# Reading a minibinder interface on a DUF1349 protein, mutation by mutation

A lone arginine sits on a loop between two serines, at one edge of a site made mostly of β-strands and rich in alanine and valine. The site belongs to our target, a DUF1349 domain-containing protein from Phycisphaera sp., and the sequence here may be just one domain of it.

Target sequence: MNRTVILKHTLPDGSWHYDWLIQINQDDAMPLLTFRTGHRRPDELGNFQAERISDHRAFYLDYEGPISEGRGEVIRVAAGEVVSAAISRSAFAVVLAFDDRKLEFAGAPIGEGRWSVTVAKG

Starting minibinder, 91 residues: MSKKEEFKKKLKELKKRLKEAAENGRIDEVIEILEEMIKLVEKYLKALEESGSSPENEEEIRDLRNYAAFLRAFLRIFKSGDEVYLKLEDD

This is the structural model for those sequences.
């Protein structure tokens, strides 16, 4: 089963943001589809915008703690499973399960690395 | 049966057909079923919008609009001609 996590990245100055990681291939060598969602947790109802960032390695599915070179630390605030996914370079439609709650996400780029994401109950 | 119950029943049937078509690689059927699902959702959404507002209706309308967007993204991905990673599971 493919996995998803939400990480809270806290910088040394105390500011923070969430990173949303979605595994699209069970090969651990393959990168994770990754978005930065600012102060918005993606596992809550309500539409949001996100920044597509460099895909993260699968290592971050299980890692909590300091990030090298003094870049702060990450804490996993949610973990779930990818129930269904259709993903291309220009859009995604994914169903993610966090505990017993399923959420349906549609993402599309709106320019300059930003994506619009809609959320529906499953 | 209420309009809501009829909608849910028809949608559940289409979801079952969608999964079967996708598991068997019948992409043309996947596209047809998604189009059917979108029509069903939009028809029910229009009926709700025309029936007047309440807090419960407004929440359902918002959720249905987002679900229609999800289905349209799904459809767009299959129609794009791009390489597609696809995984479907039972609901």
């Amino acid at each position: 089963m493919n996995r998803t996590v939400i990480l809270k990245h806290t910088l040394p100055d105390g500011s923070w943001h969430y990173d949303w990681l979605i595994q699209i291939n069970q090969d651990d060598a393959m990168p994770l589809l990754t978005f930065r969602t600012g102060h918005r947790r993606p596992d809550e109802l309500g539409n949001f915008q996100a920044e597509r960032i460099s895909d993260h390695r699968a290592f971050y599915l299980d890692y909590e703690g300091p990030i090298s070179e003094g870049r702060g630390e990450v804490i996993r605030v949610a973990a779930g499973e990818v129930v269904s996914a259709a993903i291309s370079r220009s859009a995604f439609a994914v169903v993610l399960a966090f505990d017993d709650r399923k959420l349906e996400f549609a993402g599309a780029p709106i320019g300059e690395g930003r994506w619009s994401v809609t959320v529906a109950k499953g | 049966m209420s309009k809501k119950e009829e909608f849910k029943k028809k949608l559940k049937e289409l979801k079952k057909r969608l999964k079967e078509a996708a598991e068997n690689g019948r992409i043309d059927e996947v596209i047809e079923i998604l189009e059917e699902m979108i029509k069903l959702v939009e028809k029910y959404l229009k009926a709700l919008e025309e029936s007047g507002s309440s807090p419960e209706n407004e929440e359902e309308i918002r959720d249905l609009r987002n679900y229609a967007a999800f289905l349209r993204a799904f459809l767009r991905i299959f129609k794009s001609g791009d390489e597609v990673y696809l995984k479907l599971e039972d609901d």

Every structure and every effect on binding described here comes from computation, with nothing measured at the bench.

The starting binder lays its third helix across the target's strands, from Ala86 to Ala120, and pairs its own short strand with the target's edge around Ala85. Mutations are always in the binder. Each design is compared with the parent sequence, the best one found up to that point.

1. What does p.Asn66Thr/p.Tyr85Leu/p.Lys87Phe do to the starting binder? Prediction: It binds worse. In the parent sequence, Asn66 on the third helix hydrogen-bonds to target Asn47 and the backbone of target Val119. On the binder's strand, Tyr85 hydrogen-bonds to target Asn2 and Ile24, while Lys87 pairs backbones with target Ala85. The mutant has no reliable docked model, so the loss cannot be traced to any one mutation.

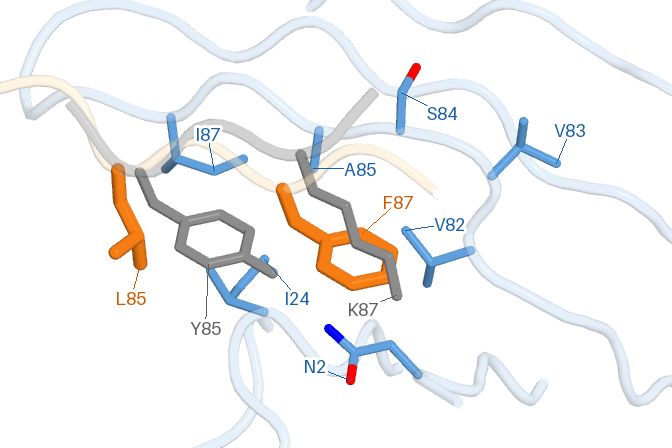
Binder mutations p.Tyr85Leu/p.Lys87Phe near target Asn2, Ile24, Ala85 and Ile87, with old side chains gray, new ones orange and target residues blue. These views use one predicted model apiece and draw its polar contacts as dashes; some don't hold up in repeat predictions, and the text doesn't count them.

2. How does p.Asp63Asn/p.Ala73Asp/p.Leu88Asn fare? Prediction: This design binds far worse. Binder Asp63 normally hydrogen-bonds to the backbone of target Lys121, Ala73 just grazes target Phe92, Ala93 and Ala106, and Leu88 brushes target Val83 and Ser84. A charge at position 73 could be costly against so nonpolar a surface, but with simultaneous mutations and an uncertain placement, that remains a guess.

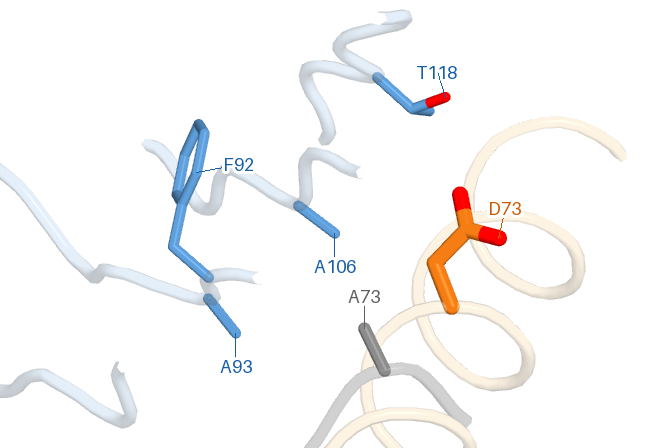
Binder p.Ala73Asp beside target Phe92, Ala93, Ala106 and Thr118.

3. What follows from p.Glu89Ala, in the binder's tail? Prediction: Binding is about the same. Glu89 rests against target Met1 and Val83 and makes backbone hydrogen bonds to target Val83 and Ser84. Alanine keeps only the bond to Ser84, which suggests that the glutamate side chain contributes little. The parent sequence stays as it is.

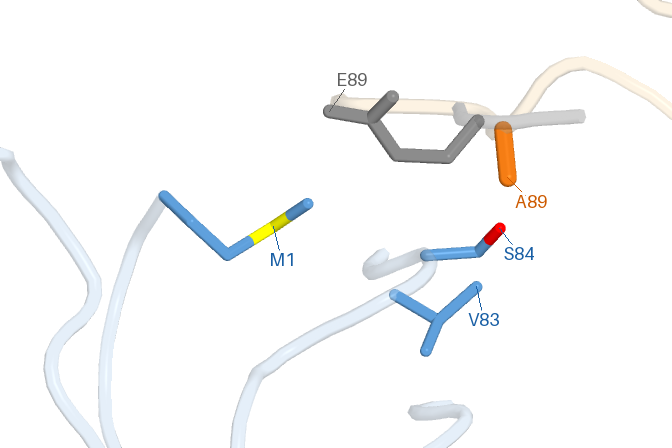
Binder p.Glu89Ala with target Met1, Val83 and Ser84.

4. And p.Asn66Val/p.Asp91Tyr? Prediction: The pair binds worse. Valine has no amide to continue the hydrogen bonds of binder Asn66, and tyrosine cannot replace the salt bridge from the terminal Asp91 to target Lys102. Either loss might matter, and the mutant complex is too uncertain to tell which.

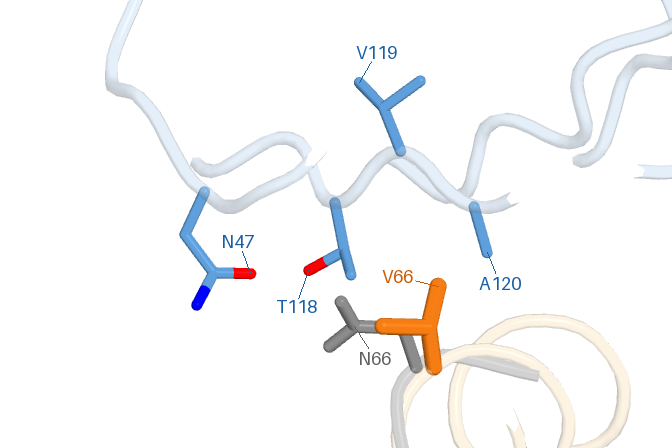
Binder p.Asn66Val among target Asn47, Thr118, Val119 and Ala120.

5. What happens with p.Asn66Phe alone? Prediction: Worse binding results. This time position 66 is isolated, although no dependable arrangement of the complex emerges. An asparagine amide can both donate and accept hydrogen bonds, which suits a spot between target Asn47 and the backbone of target Val119. A phenyl ring probably leaves those partners unsatisfied and needs more room.

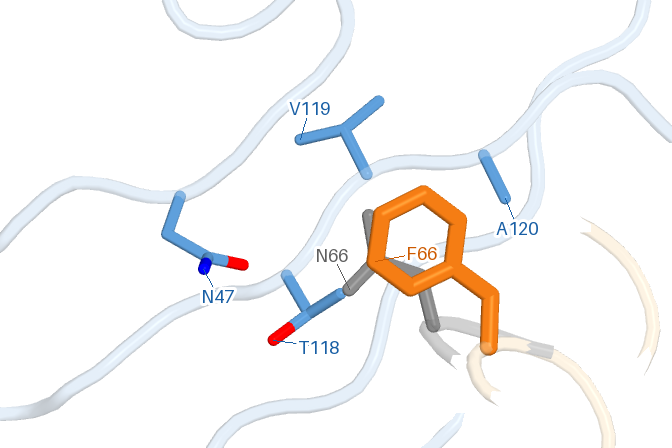
Binder p.Asn66Phe facing target Asn47, Thr118, Val119 and Ala120.

6. Where does p.Tyr67His lead, one step along the helix? Prediction: The design binds better. Tyrosine simply leans on target Glu104, whereas histidine keeps that contact and adds a hydrogen bond to it. The smaller ring plausibly places a donor where the carboxylate can use it. This design becomes the parent sequence.

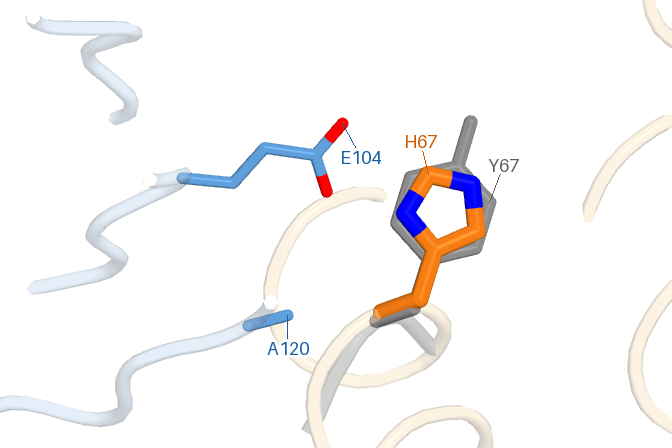
Binder p.Tyr67His next to target Glu104 and Ala120.

7. What comes of p.Asn66Tyr/p.Val84Trp? Prediction: Together they bind worse. Binder Tyr66 still hydrogen-bonds to target Asn47, but gives up the bond to the backbone of target Val119. Trp84, in the loop before the binder's strand, only skims target Ile87 and Ser88. Binder Asp63 also loses its hold on target Lys121, and Tyr85 its bond to target Asn2, so the added bulk may shift the whole binder.

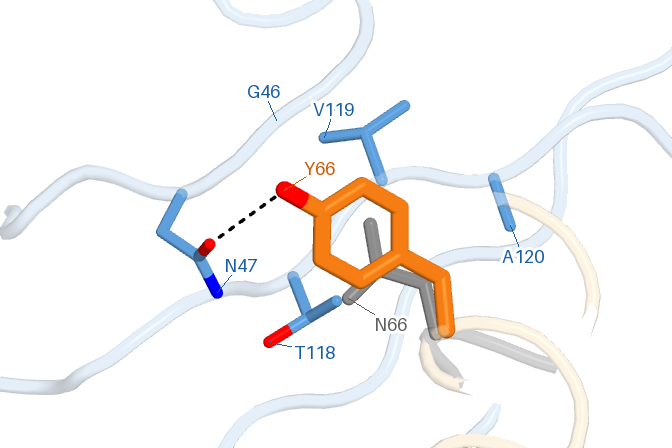
Binder p.Asn66Tyr with target Gly46, Asn47, Thr118, Val119 and Ala120.

8. How does p.Asp63Gln/p.Phe70Ile compare with the parent sequence? Prediction: It binds worse. Binder Phe70 spreads over neighboring target strands, at Ala93 to Val95 and Glu104 to Ala106. Isoleucine leaves the first stretch and reaches toward target Thr118 and Ala120 instead. Gln63 keeps the hydrogen bond to the backbone of target Lys121 but no longer nestles against that residue. Both mutations are suspects.

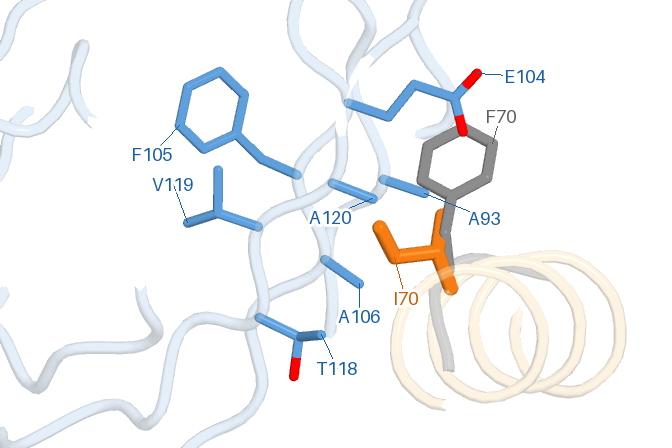
Binder p.Phe70Ile over target Ala93, Glu104, Phe105, Ala106, Thr118 and Ala120.

9. What does p.Asp63Gln do by itself? Prediction: Binding is worse here too. The backbone hydrogen bond to target Lys121 survives, but the close fit goes, as does the salt bridge from binder Glu59 to the same lysine. A short, acidic side chain seems to suit this positively charged corner better than a longer, neutral one.

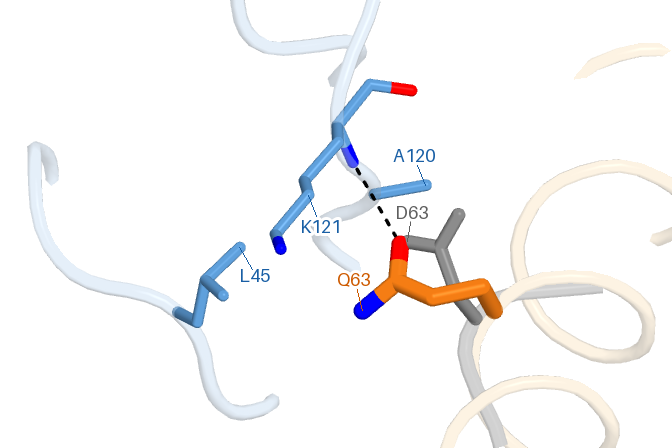
Binder p.Asp63Gln near target Leu45, Ala120 and Lys121.

10. What is the effect of p.Leu86Lys, in the binder's strand? Prediction: There is little change in binding. Leucine sits against target Ala86, while lysine makes only glancing contact with target Ala85. Elsewhere, binder Asn66 gains contact with target Thr118, Phe70 loses target Phe105, and Asp82 lets go of target Arg89 and Ser90. The contacts do not explain the even result, and leucine stays.

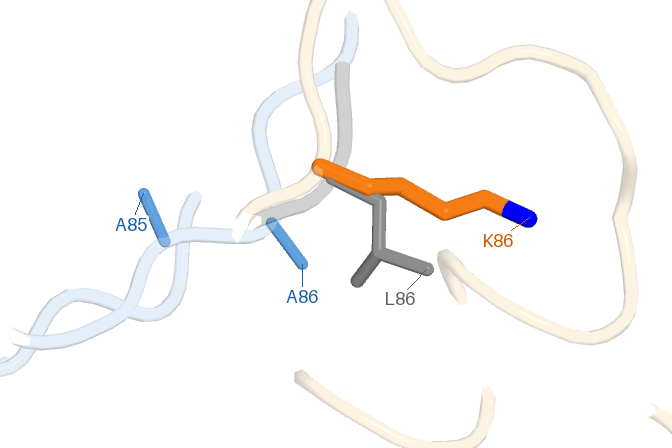
Binder p.Leu86Lys opposite target Ala85 and Ala86.

11. What about p.Phe70Met/p.Phe74Leu/p.Glu89Lys? Prediction: The combination binds worse. Binder Met70 reaches only target Ala93 and Glu104, and Leu74 keeps target Ala93 but loses Ala86. Lys89 brings a positive charge close to target Lys102, and the hydrogen bonds from binder Asp63 and Asn66 to the target backbone disappear. Thinner coverage of the sheet and charge repulsion are both plausible causes.

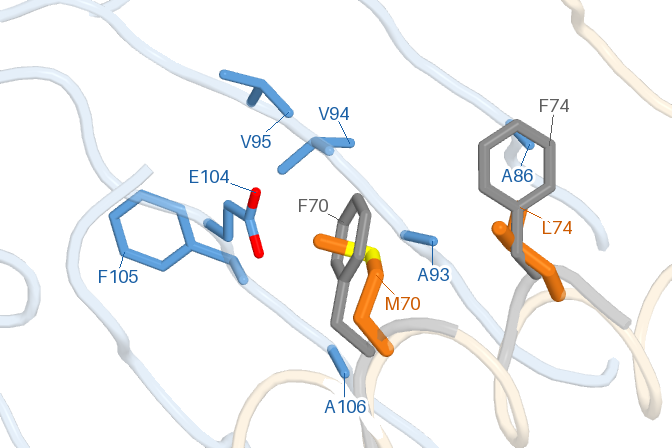
Binder p.Phe70Met/p.Phe74Leu above target Ala86, Ala93 to Val95 and Glu104 to Ala106.

12. How does p.Ala69Val/p.Lys87Thr turn out? Prediction: This one binds better. On the helix, binder Ala69 hardly reaches the target, while valine settles against target Thr118, which Asn66 now touches too. Thr87 preserves the backbone pairing with target Ala85. Valine may fill a small gap, and threonine generally favors strands, but their shares cannot be separated. Both enter the parent sequence.

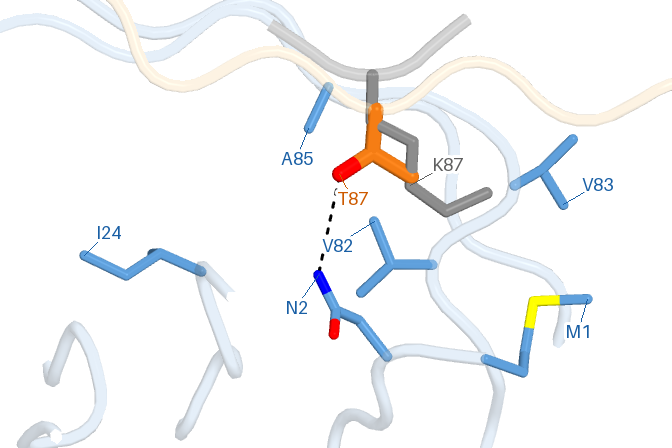
Binder p.Lys87Thr with target Met1, Asn2, Val82, Val83 and Ala85.

13. What does p.Phe70Met do without other mutations? Prediction: The design binds far worse. It cannot be placed on the target with any confidence, so only the old contacts offer a clue. Target Ala93, Val95 and Ala106 have small, nonpolar side chains, and a broad, rigid ring probably covers them in a way that flexible methionine cannot. That reading also fits the earlier designs carrying isoleucine or methionine here.

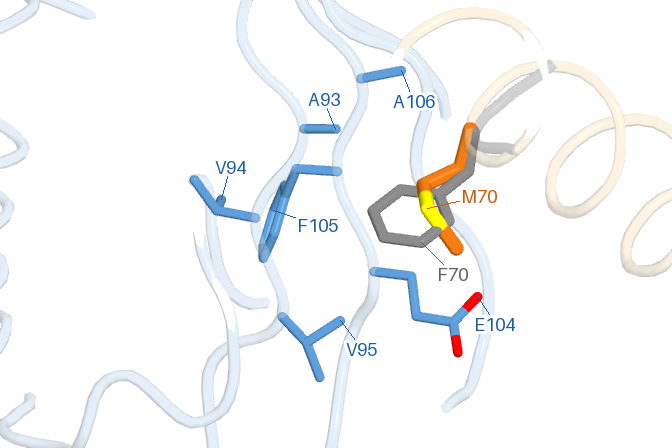
Binder p.Phe70Met against target Ala93 to Val95 and Glu104 to Ala106.

14. What results from p.Arg65Lys, on the same helix? Prediction: Binding is essentially unchanged. Neither side chain makes lasting contact with the target, and the swap preserves the positive charge. The parent sequence keeps its arginine.

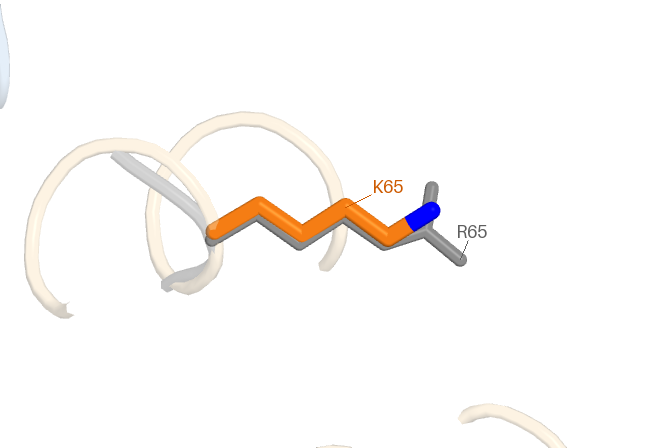
Binder p.Arg65Lys, with no target residue near enough to be drawn.

15. Back on the binder's strand, what does p.Thr87Tyr bring? Prediction: Better binding follows. Threonine offers only backbone pairing with target Ala85. Tyrosine keeps this, lies against target Asn2 and Val82, and hydrogen-bonds to the backbone of that asparagine. A long aromatic side chain with a polar tip seems well matched to this edge, even though binder Glu89 now sits near the like charge of target Glu81. Tyr87 is carried forward.

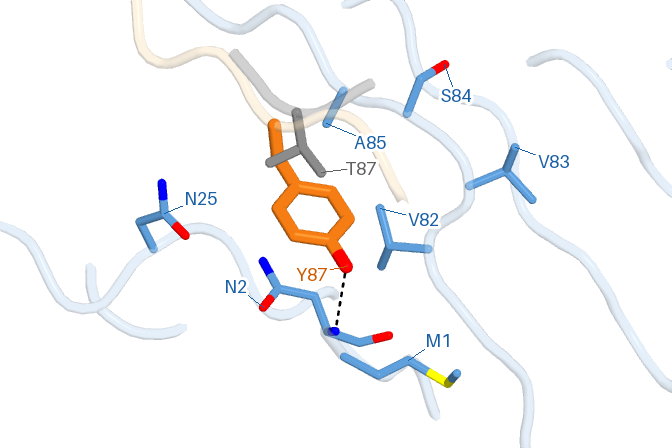
Binder p.Thr87Tyr with target Met1, Asn2, Asn25 and Val82 to Ala85.

16. How does the binder respond to p.Phe78Trp/p.Glu89Trp? Prediction: It binds worse. Binder Phe78 only brushes target Ala86, and tryptophan there finds no stable partner. Trp89 removes the unfavorable charge near target Glu81, but loses the backbone pairing and snug contact with target Val83. Binder Tyr87 also loses its hydrogen bond to target Asn2, and Asp82 slips from target Arg89. The large rings appear to disturb more than they add.

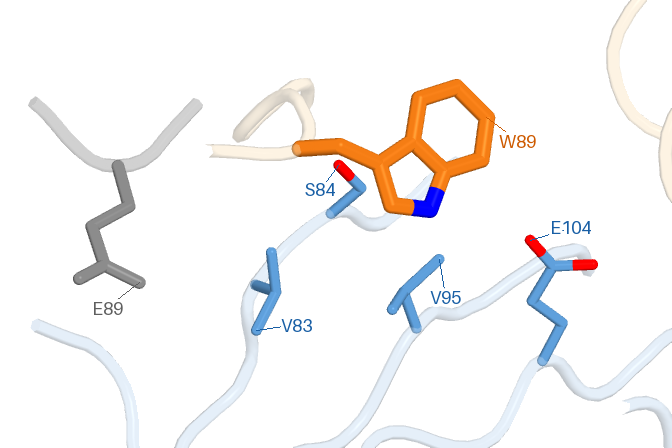
Binder p.Glu89Trp near target Val83, Ser84, Val95 and Glu104, with the old binder laid onto the new pose.

17. What is the outcome of p.His67Val/p.Arg76Phe/p.Asp82Glu? Prediction: The design binds better. Binder Val67 trades the hydrogen bond to target Glu104 for contact with target Gly122, and Phe76 rests on target Ala91, which arginine scarcely reached. In the binder's loop, Asp82 forms a salt bridge with target Arg89. The longer Glu82 instead hydrogen-bonds to target Ser88 and Ser90 and to the backbone of Arg89 and Ser90. No mutation can claim the gain alone, and all three join the parent sequence.

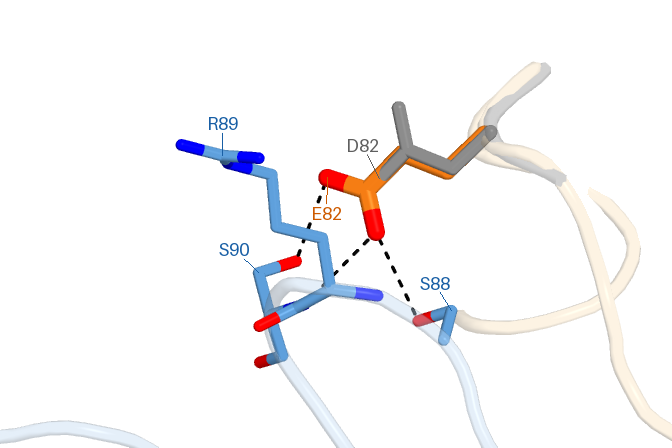
Binder p.Asp82Glu at target Ser88, Arg89 and Ser90.

18. What happens with p.Glu82Ala? Prediction: Binding is far worse. Alanine still touches target Ser88, but every hydrogen bond from this position is gone. Binder Phe70 also loses contact with target Ala106, and Ile77 with target Ser88. The carboxylate probably anchors this end of the interface by gathering the loop's hydroxyl and backbone donors, though this does not measure its advantage over aspartate. Glu82 stays.

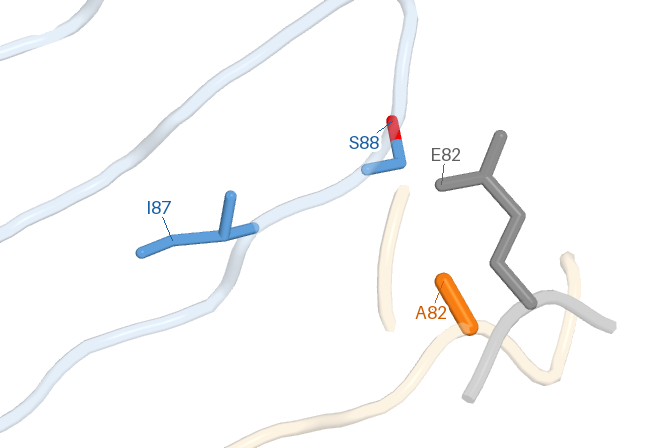
Binder p.Glu82Ala beside target Ile87 and Ser88, with the old binder laid onto the new pose.

The best overall is design 17, which differs from the start by p.Tyr67Val/p.Ala69Val/p.Arg76Phe/p.Asp82Glu/p.Lys87Tyr. It is predicted to bind far better than the starting binder, with a confidently modelled interface.

Final sequence: MSKKEEFKKKLKELKKRLKEAAENGRIDEVIEILEEMIKLVEKYLKALEESGSSPENEEEIRDLRNVAVFLRAFLFIFKSGEEVYLYLEDD

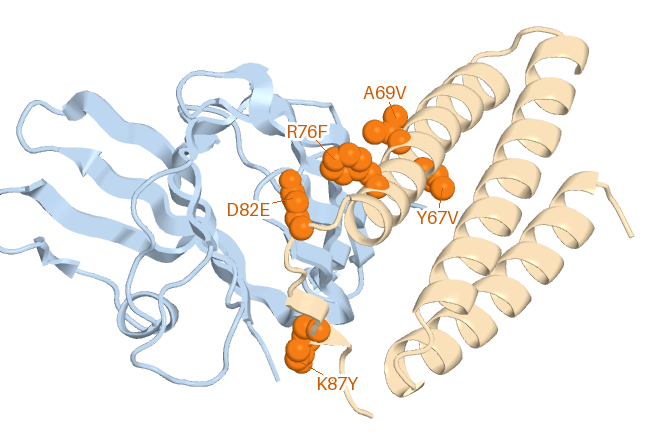
The whole final complex, with the target pale blue, the binder pale orange and side chains that differ from the start as orange spheres.

So what does this target want? The predictions favor a nonpolar center held between polar anchors. In the center, binder Phe70 lays an aromatic ring across the sheet around target Ala93 and Ala106, with Phe74 and Ile77 alongside. Val69 and Phe76 extend that surface, though neither is tested alone. At one end, a short acid at binder position 63 meets target Lys121, and Asn66 links target Asn47 to the backbone of target Val119. At the other, Glu82 accepts hydrogen bonds from the target's Ser88 to Ser90 loop.

Along the target's edge, the predictions favor keeping the strand pairing, with binder Tyr85 and Tyr87 both reaching target Asn2. Position 67 is less settled: histidine is modelled to bind better than tyrosine, yet valine serves in the best design. Lysine at binder position 65 or 86 and alanine at 89 make little predicted difference.

The changes to avoid are methionine in place of binder Phe70, a bulky or nonpolar replacement for Asn66, glutamine at 63 and removal of the carboxylate at 82. A charge at 73 and tryptophan at 78, 84 or 89 also deserve caution, although they appear only alongside other mutations in designs predicted to bind worse.